User: How can a binder grip a surface where greasy and aromatic side chains lie among histidines and acids, across both strands and loops? The target is a bleomycin resistance protein from Nocardia, and the binder is a nanobody.

Target: MAAESSNLSAPVPILRIFDVAKAYEFYRDYLGFTVDWEHRFEPGLPLYAQVSRAAATLHLSEHHGDGTPGTTLWIAVDDIGALHAELASKQYGFARPGAPEDGPGGPGFEVTDPFGNTLRFAQPE

Starting nanobody: DVQLVESGGGLVQAGGSLRLSCAASGFTFSNLFLYWGRQAPGKGREWVSGIFLISGSTYYASSVKGRFTISRDNAKNTLYLQMNNLKPEDTALYYCATPDISRVTGGEPYYYWGQGTQVTVSS

Co-folded model of the target and the binder:
């Protein structure tokens, strides 16, 4: 039987990456995402992977033609201060965001990955 | 569920051509990759060619590059493998396959497989 109505599920952004080790250093080791699965047709061919943390799910793609570098994601966070403190305690040398600042959608800060993709974290009121 | 049904196999002389089809149904957003594999008598499965469905990028095993072409008809949801200049060593059961990224265990997605279509290349 067909569903009574159909709602959208949460989107899964596809982010263009150019180096798997640098991507995993940023998303897995710095931001605390889990690598859920990876796919390559053969060793040496482009990687496509899913990473997730809590409700946030992203795809990371080395495939030519996926996504445009420079994508920005807005991500709601339930405790922006705790997230900021977590990231500040880590040794990722190229993405040390300043303290959360007030703005549209609540206090927030941004981090940018090595490929130009930006994650803007904010705690809505 | 995903269903994959191959067709177009048969007997062909060396140097000949065949076009295989894979009719796919039940795809969701979790089926991003589609590929052809083959299994020759007495051998393990061998990857042949793949297509990344988002960008349309295609990839080939070295043993078939330049002779085989993978393609897709989006309107018919059908994957093709054009096989030219066939050789006796191409004799195998050819099957299409797709990983389901919504069904992952131990970091590996579940794979759907077709039953295959036999290709026999006589000398």
């Amino acid at each position: 039987m067909a569903a009574e109505s159909s709602n959208l599920s949460a989107p899964v952004p596809i982010l263009r990456i150019f180096d798997v080790a640098k991507a995993y250093e940023f998303y897995r080791d710095y931001l605390g995402f889990t690598v859920d699965w990876e796919h390559r047709f053969e060793p040496g061919l482009p990687l496509y992977a899913q990473v997730s943390r809590a409700a946030a799910t992203l795809h990371l793609s080395e495939h030519h033609g996926d996504g445009t570098p420079g994508t920005t994601l807005w991500i709601a966070v339930d405790d922006i201060g705790a997230l900021h403190a977590e990231l500040a305690s880590k040794q990722y040398g190229f993405a040390r965001p300043g303290a959360p600042e007030d703005g549209p959608g609540g206090p927030g800060f941004e981090v940018t990955d090595p490929f130009g993709n930006t994650l803007r974290f904010a705690q809505p009121e | 569920d995903v269903q994959l049904v191959e067709s177009g196999g048969g007997l062909v002389q060396a140097g000949g051509s065949l076009r295989l089809s894979c009719a796919a149904s039940g795809f969701t957003f979790s089926n991003l990759f589609l590929y052809w594999g083959r299994q020759a008598p007495g051998k393990g499965r061998e990857w042949v060619s793949g297509i990344f469905l988002i960008s349309g990028s295609t990839y080939y095993a070295s043993s078939v590059k330049g002779r085989f072409t993978i393609s897709r008809d989006n309107a018919k949801n059908t994957l093709y493998l054009q096989m030219n200049n066939l050789k006796p060593e191409d004799t195998a059961l050819y099957y299409c396959a797709t990983p389901d990224i919504s069904r992952v265990t131990g970091g590996e997605p579940y794979y759907y497989w077709g039953q295959g279509t036999q290709v026999t290349v006589s000398s």

Reply: It has to cover the nonpolar groups without stranding the polar ones. Every structure and outcome here is a computed prediction rather than a laboratory result. Numbering runs sequentially along each chain, not by an antibody scheme. All swaps are in the binder, and each design is built on and compared with the baseline, the best so far. The start has no reliable pose, so its contacts are unknown.

User: Which way, if any, does methionine in place of Ile51, in CDR2, move binding?

Reply: Predicted binding stays about level, so the start remains the baseline. Met51 only grazes target Phe41.

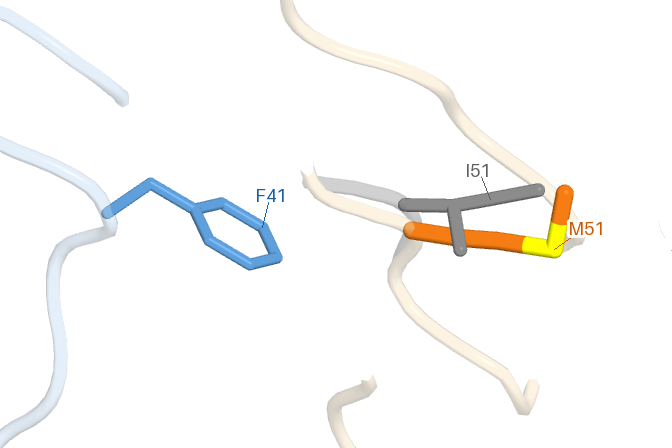
Methionine (orange) in place of Ile51 (gray), with target Phe41 (blue). In every panel, a dashed line is a polar contact in that particular model; the text counts only contacts that most of the models share.

User: Is binding stronger with glutamine in place of Phe33 in CDR1, plus serine in place of Gly50 and phenylalanine in place of Ile54 in CDR2?

Reply: No, it is predicted to weaken. No dependable pose emerges to explain why.

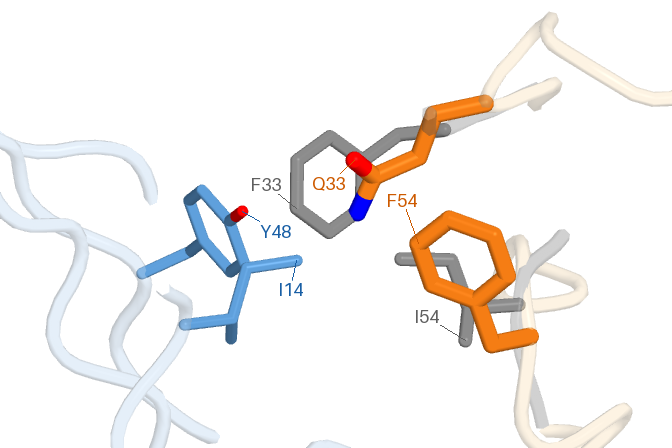
Swaps at 33 and 54, with the old binder laid onto the new pose, and target Ile14 and Tyr48.

User: Does tyrosine in place of Ser55, in CDR2, reduce binding?

Reply: No, modelled binding holds. The pose remains uncertain, and serine stays.

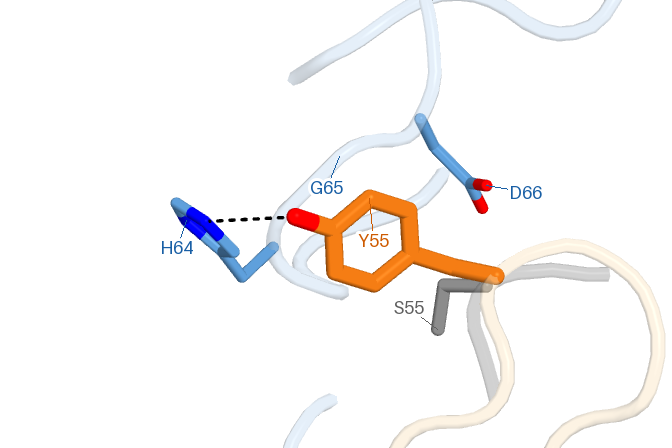
Tyrosine in place of Ser55, with target His64, Gly65 and Asp66.

User: Should I prioritize tryptophan in place of Leu32 in CDR1, with phenylalanine in place of Gly50 and glutamine in place of Phe52 in CDR2?

Reply: No, expected binding falls. Two added rings might crowd the loops, but there is no settled pose to support that.

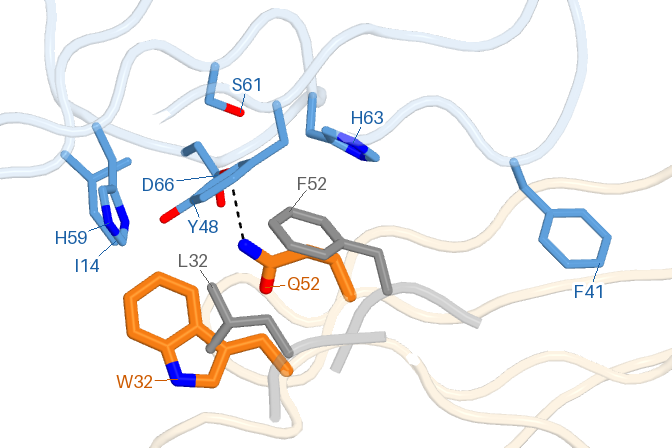
Swaps at 32 and 52, with target Phe41, Tyr48 and His63.

User: Is there a cost to leucine in place of Phe33, histidine in place of Ser55 and, in CDR3, tyrosine in place of Val104?

Reply: Yes, predicted binding drops. The placement is unresolved, and this design alone cannot apportion blame.

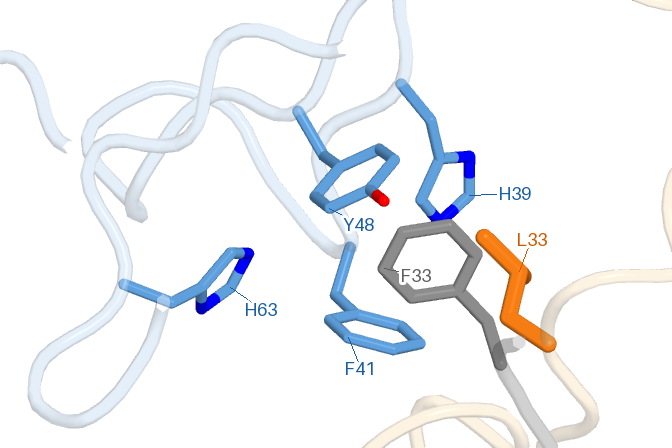
Leucine in place of Phe33, with target His39, Phe41, Tyr48 and His63.

User: Where does leucine in place of Phe33 move binding on its own?

Reply: Downward, in the prediction, again without a trustworthy pose. Leucine is also hydrophobic, so the ring's size or flatness probably matters.

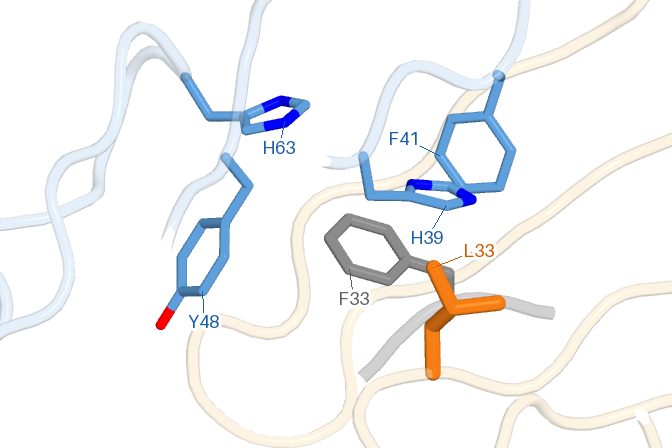
Leucine in place of Phe33, with target His39, Phe41, Tyr48 and His63.

User: Does threonine in place of Phe52 bring stronger binding?

Reply: Yes, predicted binding is far stronger, and this becomes the baseline. A defined pose appears, with Thr52 against target Phe41 and His63. Threonine offers both a methyl and a hydroxyl, which may suit this partly polar spot better than a wholly nonpolar side chain.

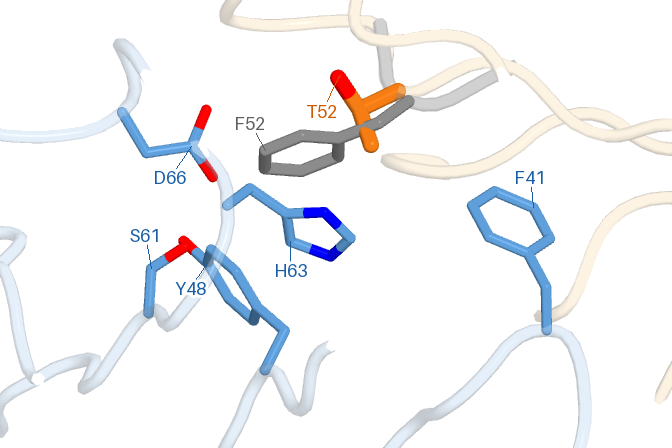
Threonine in place of Phe52, with target Phe41, His63 and Asp66.

User: Binder Leu34, in CDR1, brushes target Phe41. In CDR2, Ser57 hydrogen-bonds to the target's His64 backbone, while Tyr59 lies against target Phe41, Leu45, Pro46 and His63, hydrogen-bonding to the last. Do phenylalanine in place of Leu34, valine in place of Ser57 and isoleucine in place of Tyr59 reduce binding?

Reply: Yes, computed binding falls sharply. Phe34 still only brushes target Phe41, Val57 meets target His63 and Gly65, and Ile59 keeps just target Phe41. Binder Phe33 gains target Trp37, while binder Ser55 leaves target Gly65 and Asp66. Losing both hydrogen bonds and the tyrosine's broad coverage is the likely cause.

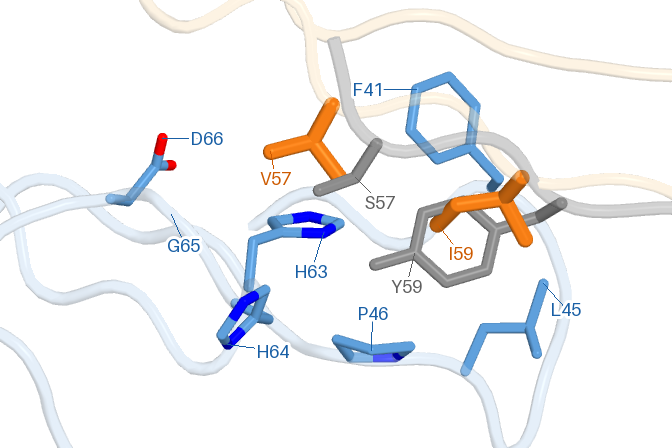
Swaps at 57 and 59, with target Phe41, Leu45, Pro46, His63 and His64.

User: Should I prioritize valine in place of Thr52, with aspartate in place of Pro99 and methionine in place of Ile101 in CDR3? Thr52 contacts target Phe41 and His63, Pro99 skims target His39, and Ile101 rests on target Trp37.

Reply: No, expected binding is much weaker, and the pose becomes uncertain. Removing a hydroxyl or trading a rigid proline for a charge could each contribute.

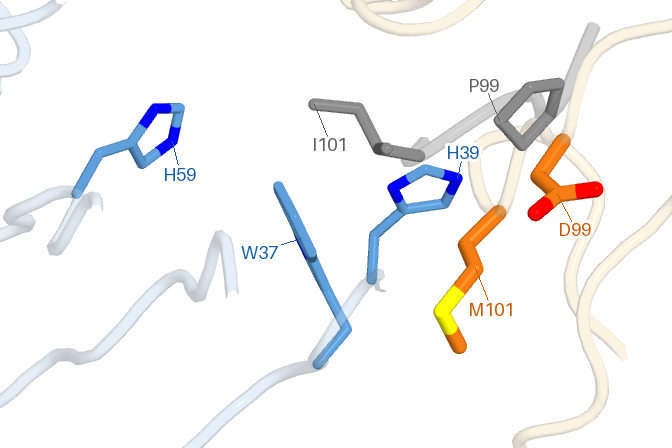
Swaps at 99 and 101, laid onto the earlier pose, with target Trp37, His39 and His59.

User: Does glutamine in place of Thr52, beside target Phe41 and His63, cost anything?

Reply: Yes, modelled binding declines. Gln52 keeps target His63 and hydrogen-bonds to target Asp66, but gives up target Phe41. The new bond apparently cannot repay the lost packing and the cost of ordering a flexible chain.

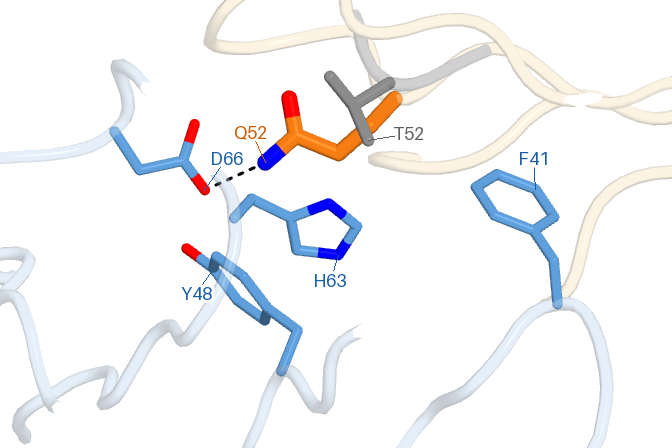
Glutamine in place of Thr52, with target Phe41, His63 and Asp66.

User: Which way does binding go with isoleucine in place of Phe33, alanine in place of Tyr59 and isoleucine in place of Pro99? Phe33 nestles against target His39, Phe41 and Tyr48, Tyr59 spans target Phe41, Leu45, Pro46 and His63, and Pro99 grazes target His39.

Reply: Steeply downward, by prediction, with no reliable pose left. Stripping two well-connected rings probably removes the core of the interface.

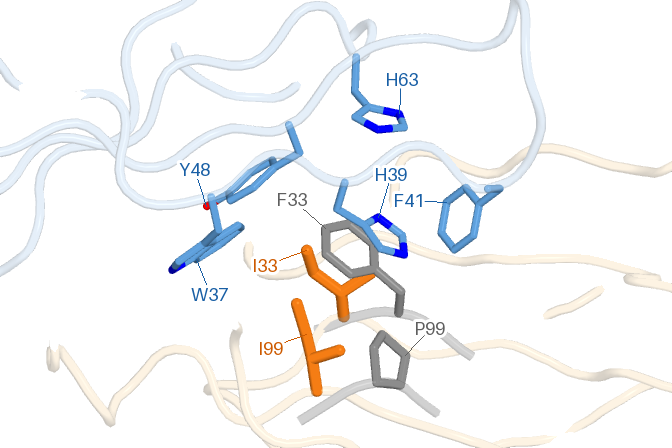
Swaps at 33 and 99, with target Trp37, His39, Phe41 and Tyr48.

User: Is binding stronger with tyrosine in place of Thr52, asparagine in place of Ser57 and, in CDR3, threonine in place of Tyr111? Thr52 touches target Phe41 and His63, Ser57 bonds to the target's His64 backbone, and Tyr111 hardly reaches target His39.

Reply: Yes, it is predicted to be stronger, and all three swaps enter the baseline. Tyr52 lies against target Tyr48, His63 and Asp66, hydrogen-bonding to that aspartate. Asn57 preserves the backbone bond, and Thr111 makes no lasting contact. Binder Pro99 settles onto target His39, and binder Gly107 forms a backbone-to-backbone hydrogen bond with target Glu38. Meanwhile, binder Tyr35 loses its packing and bond with target His39, and binder Ile54 leaves target Ile14.

Position 52 evidently has room for a ring, and the hydroxyl may supply what phenylalanine lacks, though no single swap can claim the gain.

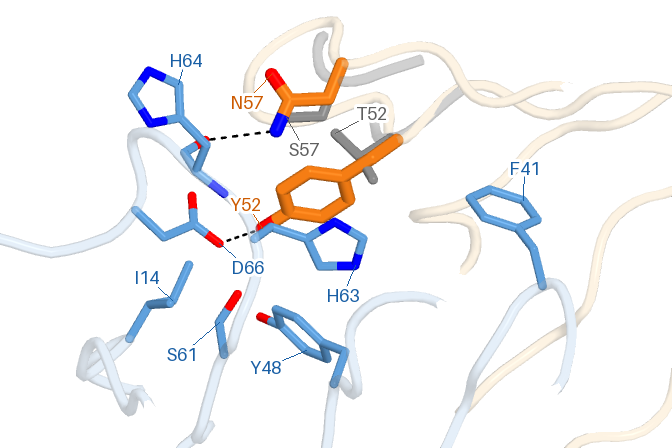
Swaps at 52 and 57, with target Tyr48, His63, His64 and Asp66.

User: Do leucine in place of Phe33, lysine in place of Tyr35 and alanine in place of Tyr52 reduce binding? In CDR1, Phe33 contacts target His39, Phe41 and Tyr48, and Tyr35 meets target Phe41. Tyr52 covers target Tyr48, His63 and Asp66.

Reply: Yes, computed binding drops greatly. Leu33 and Lys35 keep the same partners, but Ala52 retains only target His63, and binder Leu32 loses target Tyr48. Binder Ile54 regains target Ile14, and binder Ser55 meets target Gly65 and makes a backbone hydrogen bond with target Asp66. These gains seemingly cannot replace three aromatic rings.

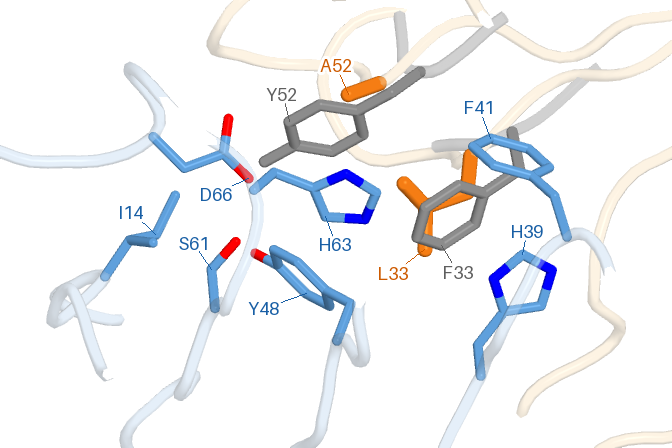
Swaps at 33 and 52, with target His39, Phe41, Tyr48, His63 and Asp66.

User: Should I prioritize histidine in place of Tyr52, the ring on target Tyr48, His63 and Asp66?

Reply: No, expected binding falls. His52 keeps target His63 and Asp66, hydrogen bond included, but misses target Tyr48, perhaps because its ring is smaller.

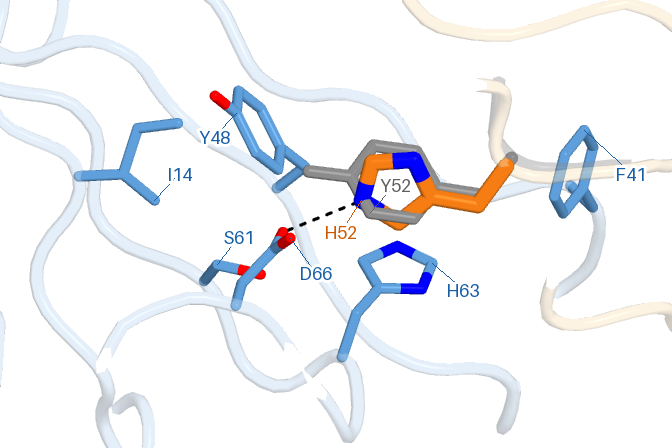
Histidine in place of Tyr52, with target Tyr48, His63 and Asp66.

User: Given that Tyr52 bonds to the target's acidic Asp66, does lysine in its place cost anything?

Reply: Yes, modelled binding weakens. Lys52 touches target Tyr48, His63 and Asp66 and forms a salt bridge with the last. A flexible, charged chain probably pays more than a rigid ring does to hold still and shed water.

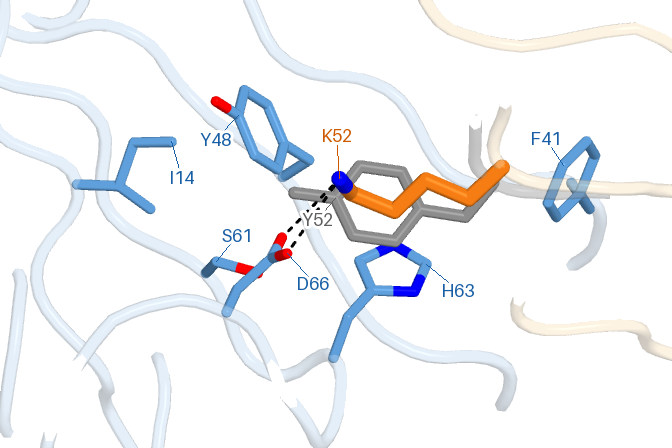
Lysine in place of Tyr52, with target Tyr48, His63 and Asp66.

User: Binder Ile101 rests on target Trp37. Which way does proline in its place move binding?

Reply: Neither way, by prediction, so isoleucine stays. Pro101 rests on the same tryptophan, suggesting that either nonpolar shape serves.

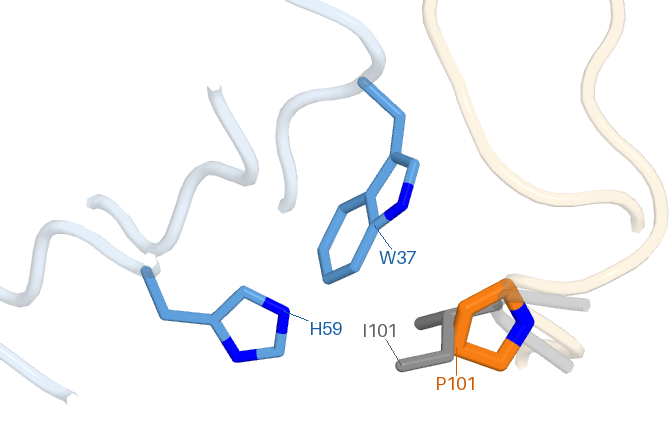
Proline in place of Ile101, with target Trp37 and His59.

User: Binder Ile51 only skims target Phe41. Does valine in its place strengthen binding?

Reply: No, predicted binding roughly matches the baseline, which stands. Val51 is just as marginal a contact, which may explain why valine and methionine both change little.

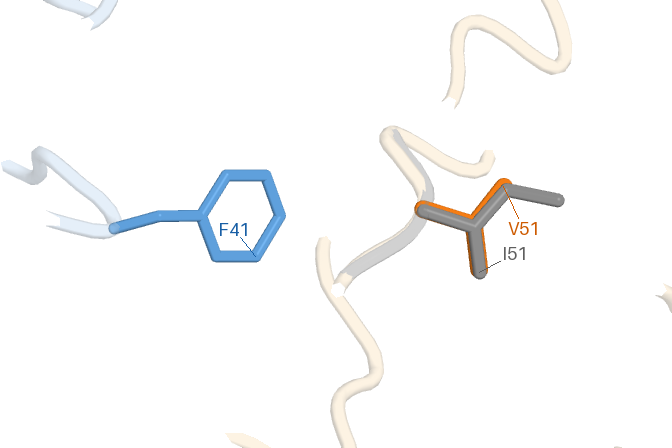
Valine in place of Ile51, with target Phe41.

User: Which design is best overall?

Reply: The one with tyrosine in place of Phe52, asparagine in place of Ser57 and threonine in place of Tyr111. It is predicted to bind far better than the start, with moderate confidence in its interface.

Its sequence: DVQLVESGGGLVQAGGSLRLSCAASGFTFSNLFLYWGRQAPGKGREWVSGIYLISGNTYYASSVKGRFTISRDNAKNTLYLQMNNLKPEDTALYYCATPDISRVTGGEPYTYWGQGTQVTVSS

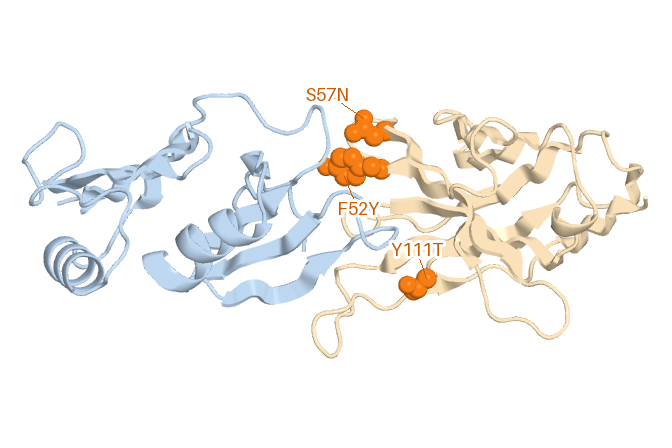
The whole final complex, with the target pale blue, the binder pale orange and side chains that differ from the start as orange spheres.

User: What does this target want from a binder?

Reply: The predictions favor aromatic packing around target Phe41, Tyr48 and His63, edged with hydrogen bonds. At binder position 52, they prefer tyrosine to histidine or lysine and, in the earlier background, threonine to phenylalanine or glutamine. Both preferred residues carry a hydroxyl, and a bond to target Asp66 is not sufficient by itself. Binder position 33 favors phenylalanine over leucine, and Tyr59 looks worth keeping, although it changes only alongside other swaps.

Around that core, binder Leu32 covers target Tyr48, while binder Tyr35 and framework Trp47 flank target Phe41. A small polar residue at binder position 57 reaches the target's His64 backbone. In CDR3, nonpolar Ile101, Val104 and Pro109 gather on target Trp37, and Gly107 pairs with the target's Glu38 backbone.

Binder positions 51 and 101 tolerate the nonpolar alternatives tried. The predictions argue against trading the central rings for aliphatic side chains, or giving up packing merely to add a hydrogen bond or a charge.